Fitting a minibinder to a DUF309 protein

How does a small protein grip a surface that is part oily and part charged? This site, on a DUF309 domain-containing protein from the Bacteroidota/Chlorobiota group, is mostly helical and mixes aromatic rings with acids and lysines. A binder has to cover nonpolar surface while repaying polar groups for the water it displaces.

The target sequence: MSAYTRSRLITAVNKFNEQDYFECHEILEDIWFDVHDSTKDIYQGLLHYATALYHLTGKNNIKGTFMQLEKAADKLSVFTENFQGIDIPKVLRQIKSLHKRLTKGEAPKRLPRLKIT

The starting binder, a 93-residue minibinder: LERLLRRFEAALPPKGFEKVKALVSKLTPEQAREVLERFRATGDPVLALAALIKLRRAAGQDTEGVEKRLAAFEADGGADFDDFNEEAFEAAQ

Backbone model:
């Protein structure tokens, strides 16, 4: 992975943690357009995750949130290792936990965060 | 633009493709390409139109028509393309 792509990924994680999900999604989408190998699905899965949280926090669009979380889980489910400092299995567990809470009609008490090392 | 639209047409049932045409109606070819490429990533018209609004505001351009279009998609439930065929999209020219 190039230093340029690494820098963009770090910035996207920071935007996610600042709850700027629109900007996070834009950065991940830009990376997704540039990437043409198997890691493209990782970026798309993270992109779906940011999109889900945009819907959840913007207009409380639970249907849109639910659909995007399912897409994120589908894309990330085949990755079992750390990716560029992000623990993908941990992110998948966050997504599934949030999905489960929303299925029960519960609002999350605290929005999830991403860690990149 | 024409190739991109053919790819969407190949990937969607007729009803889904009508939504794509509605999404880009009255946009310039450049704007339509921008919206469709963003729409491709998530299948979410709301984010694609939100991005266009941001671009038009940065350029000092009117956003009212695009904002009305965004609101219409939000009222329609933020339609997702469950039937999107990625293989057909990638194969089409």
């Amino acid at each position: 992975m190039s230093a340029y792509t690494r820098s963009r990924l770090i910035t996207a994680v920071n935007k996610f943690n600042e709850q700027d999900y629109f900007e996070c999604h834009e950065i991940l989408e830009d990376i997704w357009f540039d990437v043409h190998d198997s890691t493209k699905d990782i970026y798309q899965g993270l992109l779906h995750y940011a999109t889900a949280l945009y819907h959840l926090t913007g207009k409380n669009n639970i249907k849109g949130t639910f659909m995007q979380l399912e897409k994120a889980a589908d894309k990330l489910s085949v990755f079992t290792e750390n990716f560029q400092g992000i623990d993908i299995p941990k992110v998948l567990r966050q997504i599934k936990s949030l999905h489960k809470r929303l299925t029960k009609g519960e609002a999350p008490k605290r929005l999830p965060r991403l860690k990149i090392t | 633009l024409e190739r991109l639209l053919r790819r969407f047409e190949a990937a969607l049932p007729p009803k889904g493709f009508e939504k794509v045409k509605a999404l880009v109606s009255k946009l310039t070819p450049e704007q339509a390409r921008e919206v469709l490429e963003r729409f491709r990533a998530t299948g979410d018209p709301v984010l694609a139109l939100a991005a266009l609004i941001k671009l038009r505001r940065a350029a000092g351009q009117d956003t009212e028509g695009v904002e009305k279009r965004l609101a219409a998609f939000e009222a329609d439930g933020g339609a997702d393309f469950d039937d999107f065929n990625e293989e057909a999209f990638e194969a089409a020219q």

All structures here are predictions, and effects on binding are computed from them rather than measured. Each trial mutates the best design so far, called the template.

Binder E74 lies against target K59 and forms a salt bridge with it. What's E74Y likely to do to binding?

Result: Likely diminish it, so the template stays. The variant cannot be placed on the target with confidence. Tyrosine has no negative charge to offer the lysine, which may explain the loss.

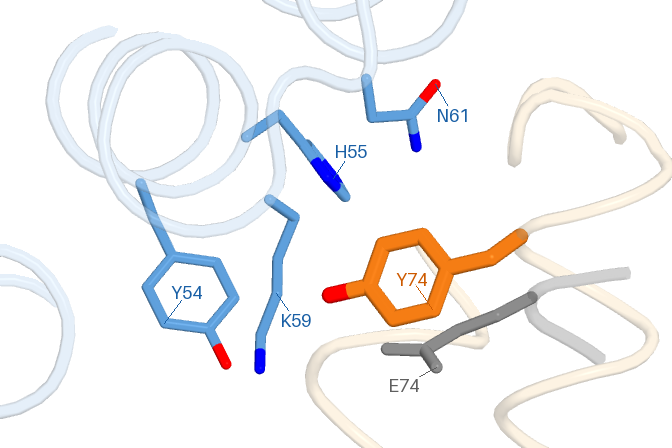
E74Y near target Y54, H55, K59 and N61, with the old side chain gray, the new one orange and target residues blue. Only one of the repeated predictions is pictured each time, with dashes for its possible hydrogen bonds; the text goes by what most predictions agree on, which may be fewer bonds.

Binder D44, in a loop, touches and hydrogen-bonds to target H55, while binder A50 rests on target F22. Does the D44Y+A50D variant lose affinity for the target?

Result: Yes, much of its predicted affinity is lost, and no reliable pose emerges. A ring may crowd the loop, and an acid is an awkward neighbor for phenylalanine. Either could be responsible.

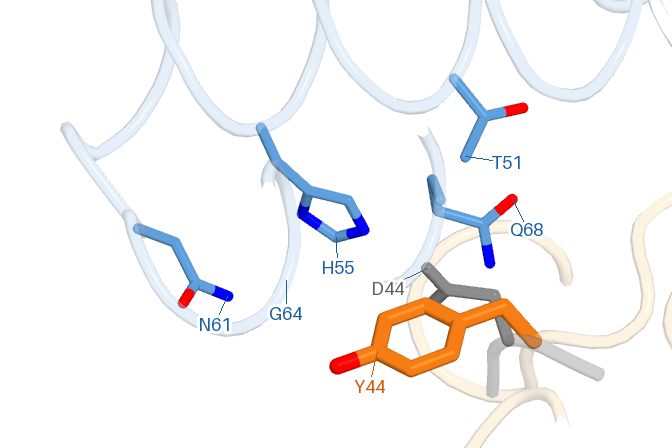
D44Y laid onto the template's pose, with target T51, H55, N61, G64 and Q68.

Binder G43 sits in the same loop, with no steady target contact. What would you expect if G43S were applied and tested against the target?

Result: Expect stronger binding, probably, and this becomes the template. S43 has no steady contact either, and the binder loses packing from E37 to F33, R38 to E29 and A50 to F22. The contacts don't explain the gain, though serine might stiffen the loop.

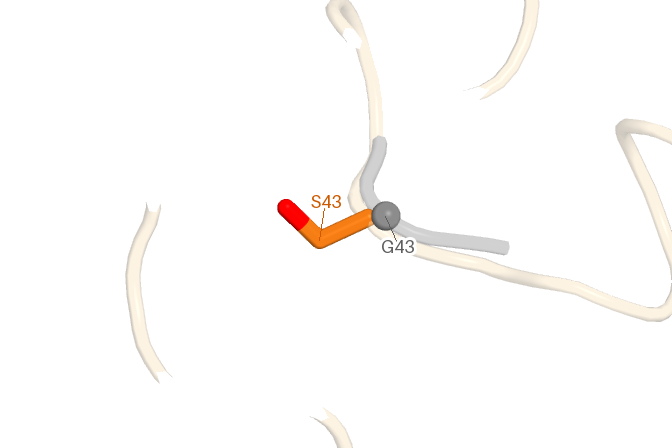
G43S, with no target residue close enough to draw.

In helix 6, binder A79 grazes target M67 and binder D80 packs against it. What is the expected affinity change for A79Y+D80M?

Result: A decrease, so the pair is dropped. Y79 finds no steady partner, while M80 lies against target M67, Q68 and K71. Broader contact does not help here, perhaps because an acid suits the neighborhood of K71 better or the tyrosine disturbs the helix.

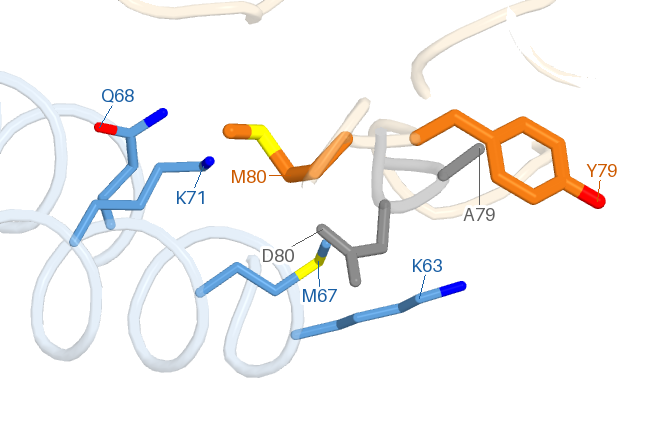
A79Y+D80M with target K63, M67, Q68 and K71.

Binder L47 nestles among target F22, H25, T51 and Y54, and binder G78 only skims target N61 and M67. What does L47M+G78F do to the binder's affinity?

Result: Raises it in the prediction, and both mutations enter the template. M47 keeps leucine's partners, while F78 covers target H55, G64 and M67. Binder D44 shifts its packing from H55 to M67, D80 leaves M67, and K54 gains a salt bridge to target E26. A ring covering surface that glycine cannot reach is a plausible cause, but neither mutation is tested alone.

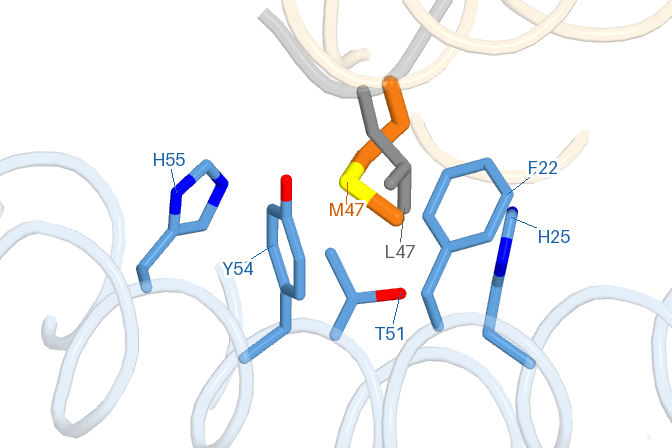
L47M with target F22, H25, T51, Y54 and H55.

Binder T42 packs against target L47, and its backbone hydrogen-bonds to target Q68. What's T42Q likely to do to binding?

Result: Likely diminish it sharply. Yet Q42 keeps those contacts and adds a hydrogen bond to target T51, so the contacts don't account for the drop. The longer side chain may fit only with strain.

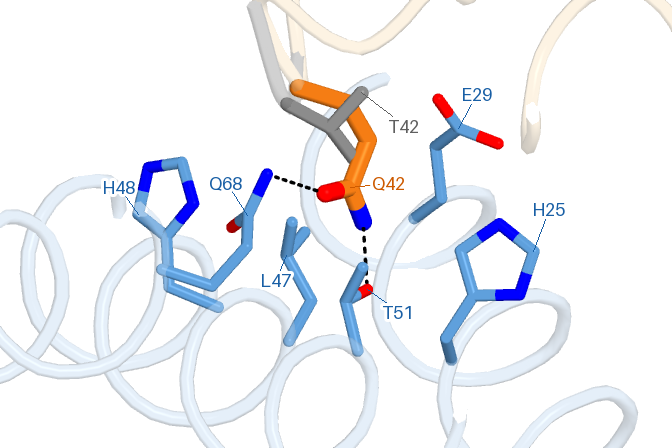
T42Q with target H25, E29, L47, H48, T51 and Q68.

Binder D44 now hydrogen-bonds to target H55 and Q68 and touches M67. Binder K54 forms salt bridges with target E23 and E26. Does D44K+K54Q lose affinity?

Result: Yes, a great deal by prediction, and the pose becomes uncertain. Lysine cannot accept hydrogen bonds as aspartate does, and glutamine has no charge for the target's acids. Either change could be costly.

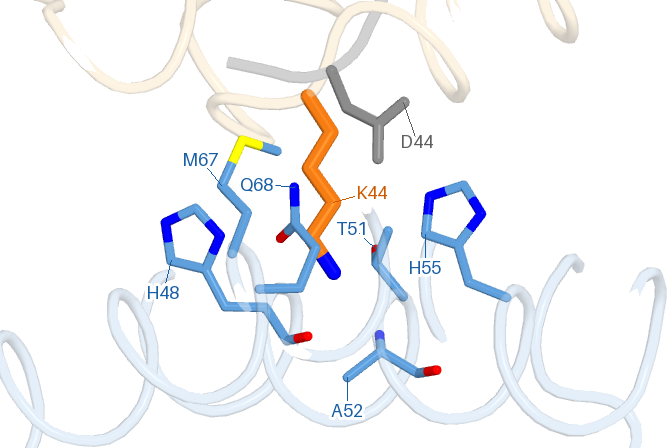
D44K laid onto the template's pose, with target H48, T51, A52, H55, M67 and Q68.

Binder A72, in helix 5, makes no lasting contact with the target. What would you expect from A72E?

Result: Expect roughly unchanged binding, and the template stays. E72 also stays clear of the target, presumably leaving its charge in water.

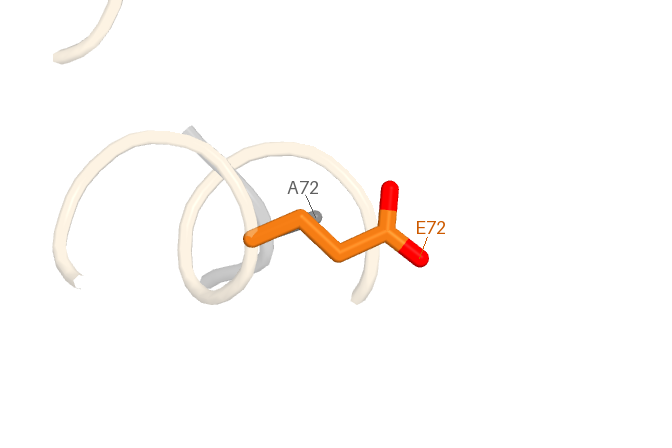
A72E, with no target residue near enough to show.

Binder R38 forms salt bridges with target E26 and E29 and lies along the latter, while binder L70 brushes target K59. What is the expected affinity change for R38T+L70E?

Result: A large decrease, with no dependable pose. Threonine lacks arginine's reach and charge, a likely problem beside these acids, though replacing the nonpolar L70 could also unsettle the binder.

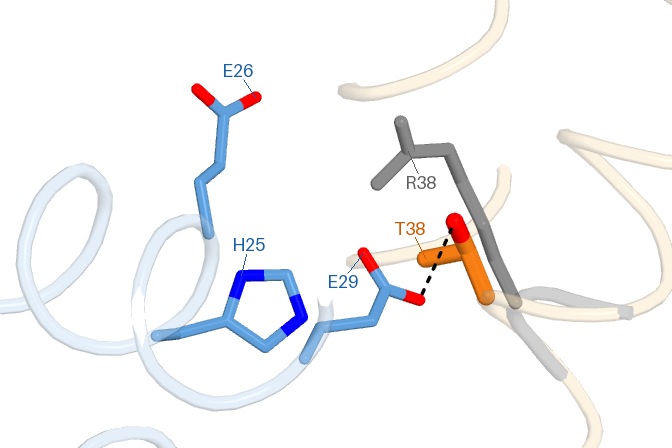
R38T with target H25, E26 and E29.

In the current template, binder E74 only lightly touches target K59 and N61. What does E74D do to affinity?

Result: Lowers it steeply in the model. D74 has no steady contact, although binder A75 now meets target K63. Together with E74Y, this suggests that both length and charge matter, but so faint a contact hardly explains so large a drop.

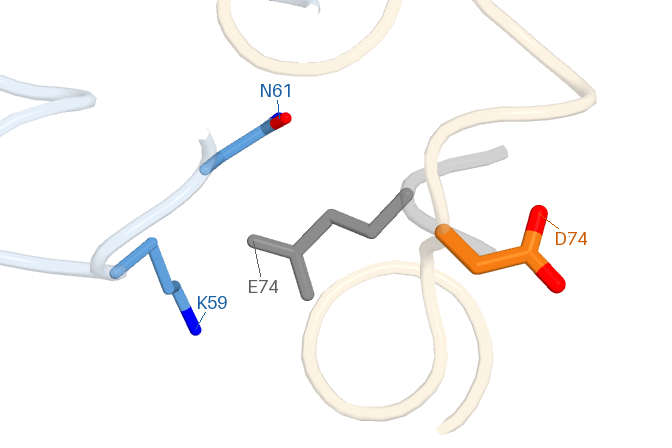
E74D with target K59 and N61.

Binder E37 rests against target F33, and binder E86 forms a salt bridge with target K75. What's E37Q+E86D likely to do to binding?

Result: Likely diminish it. Q37 just grazes F33 and D86 loses the bridge, perhaps because it is too short. Binder F78 also leaves target H55, G64 and M67 for N61, so the cost could arise in several places.

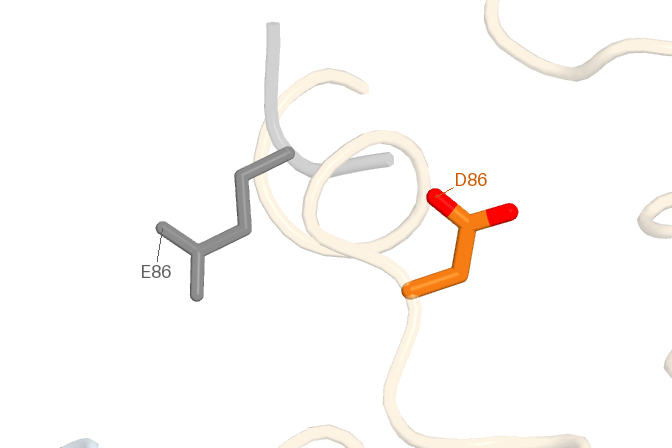
E86D, with the old binder laid onto the new pose and no target residue close enough to draw.

Binder R40 lies against target W32, and binder E86 pairs with target K75. Does R40L+E86A lose affinity?

Result: Yes, the predicted loss is large. L40 only skims target W32 and Q44, and A86 has no steady partner. Binder K54 picks up target F22, while binder D44 lets go of M67. Arginine's long, flat-ended side chain may suit tryptophan better than leucine does, but the missing salt bridge could matter as much.

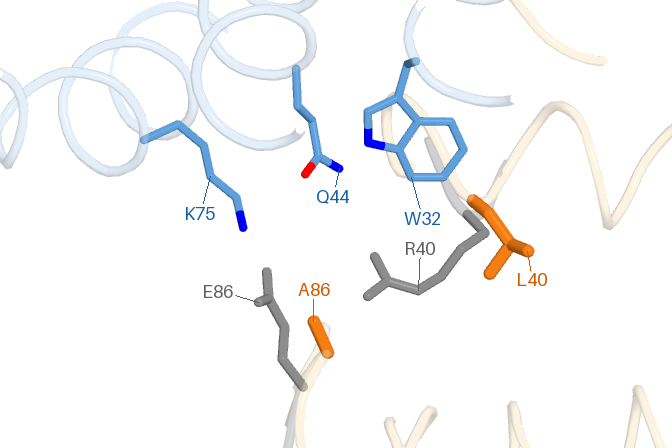
R40L+E86A with target W32, Q44 and K75.

Binder A41 tucks against target E29 and W32, with a backbone hydrogen bond to target Q44. What would you expect from A41H?

Result: Expect much weaker binding, likely. The variant has no trustworthy pose. With the backbone this close to the target, there is probably no room for a ring.

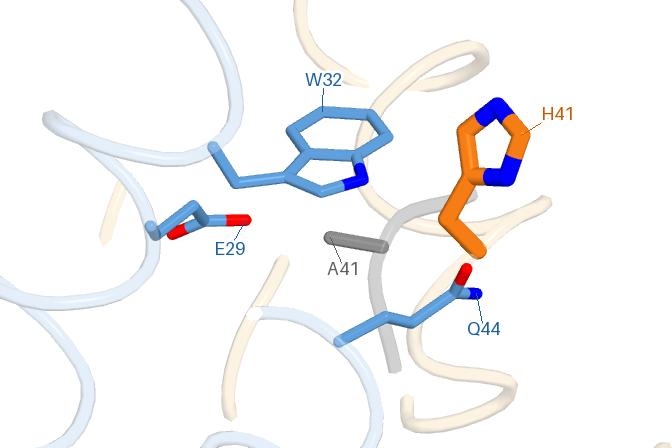
A41H with target E29, W32 and Q44.

Glutamine is a more flexible replacement for the same alanine beside target E29 and W32. What is the expected affinity change for A41Q?

Result: A large decrease, again without a convincing pose. That both a ring and a flexible chain fare badly points to size as the limit.

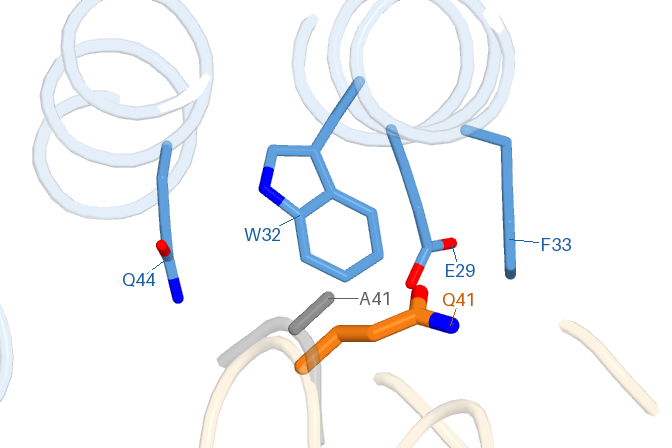
A41Q with target E29, W32, F33 and Q44.

Binder A51 is at the edge of contact with target F22 and E26, and binder E86 bridges to target K75. What does A51L+E86K do to affinity?

Result: Lowers it greatly in the prediction, leaving the pose in doubt. K86 would bring one positive charge toward another, and leucine may crowd E26. Their effects cannot be separated.

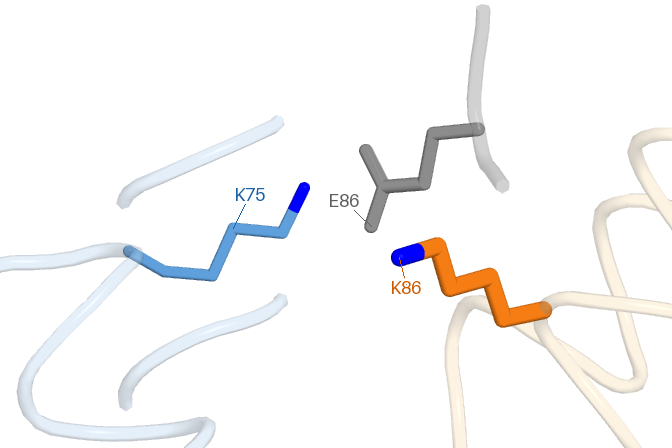
E86K laid onto the template's pose, with target K75.

Binder T42 touches target L47 and holds target Q68 through its backbone. What's T42L likely to do to binding?

Result: Likely diminish it severely, and no credible pose is found. Nonpolar leucine and polar glutamine both do poorly here, which suggests that this spot needs threonine's compact shape.

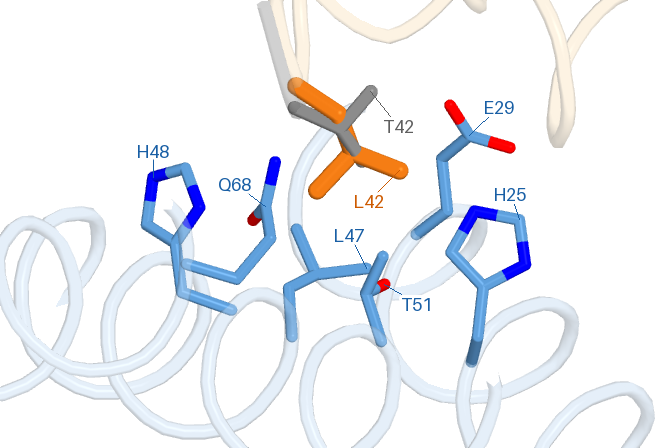
T42L with target H25, E29, L47, H48, T51 and Q68.

Binder E37, in helix 3, lies against target F33. Does E37L lose affinity?

Result: No, it gains predicted affinity and becomes the template. L37 packs against the same ring. A hydrocarbon side chain probably suits phenylalanine better than an acid, which is costly to shield from water.

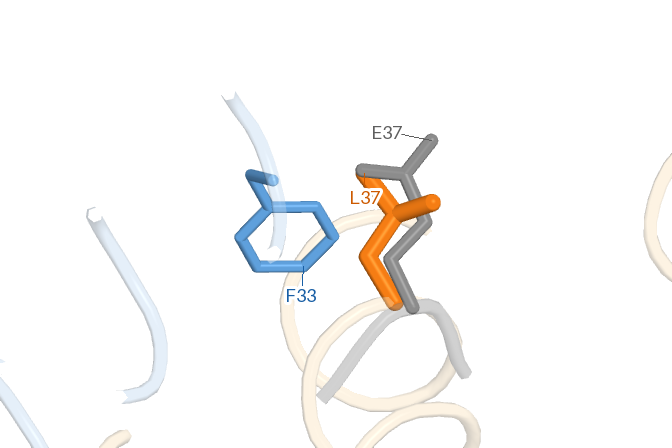
E37L with target F33.

Binder A51 lightly touches target F22 and E26, while binder E90 has no steady contact. What would you expect from A51S+E90D?

Result: Expect stronger binding, probably, and both mutations are kept. S51 hydrogen-bonds to target E26, binder R38 adds a salt bridge to target D30, and D90 stays off the interface. A small hydroxyl serving the acid is the likelier explanation, though A51S is not tested alone.

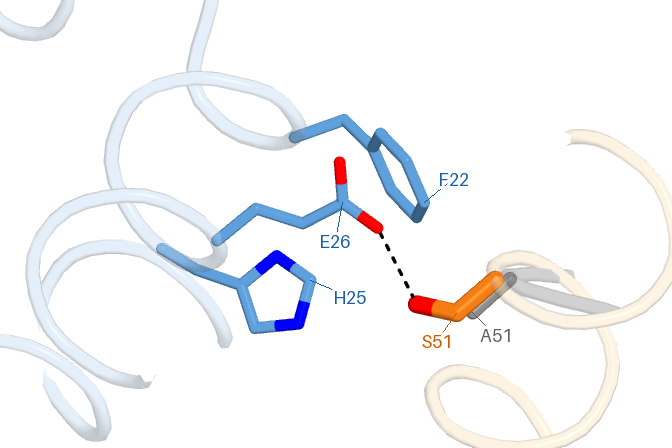
A51S with target F22, H25 and E26.

The best design overall carries E37L+G43S+L47M+A51S+G78F+E90D. It is predicted to bind far better than the starting binder, with a confidently modelled interface.

Its sequence: LERLLRRFEAALPPKGFEKVKALVSKLTPEQAREVLLRFRATSDPVMALASLIKLRRAAGQDTEGVEKRLAAFEADGFADFDDFNEEAFDAAQ

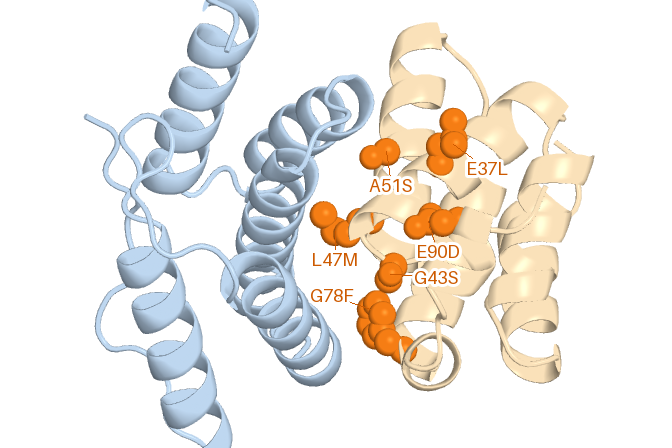
The final complex, with the target pale blue, the binder pale orange and side chains that differ from the start as orange spheres.

The predictions favor a binder that matches this site patch by patch. Over the target's rings and nonpolar surface, that means binder L37 on F33, R40 on W32, V46 on H55, A50 on F22, M47 among F22, H25, T51 and Y54, and F78 over G64 and M67. The target's acids E23, E26, E29 and D30 are met by the positive charges of binder R38 and K54, with S51 donating a hydrogen bond to E26. Target K59 and K75 pair with the long acids E74 and E86.

Around the loop after helix 3, the predictions favor compact residues: A41 and T42, whose backbones bond to target Q44 and Q68; S43, which touches target K71 in the final model; and D44, which hydrogen-bonds to target H55 and Q68. They argue against enlarging positions 41 and 42 or shortening E74. They also discourage removing or reversing the charges at 38, 40, 44, 54 and 86, though that evidence comes only from paired mutations.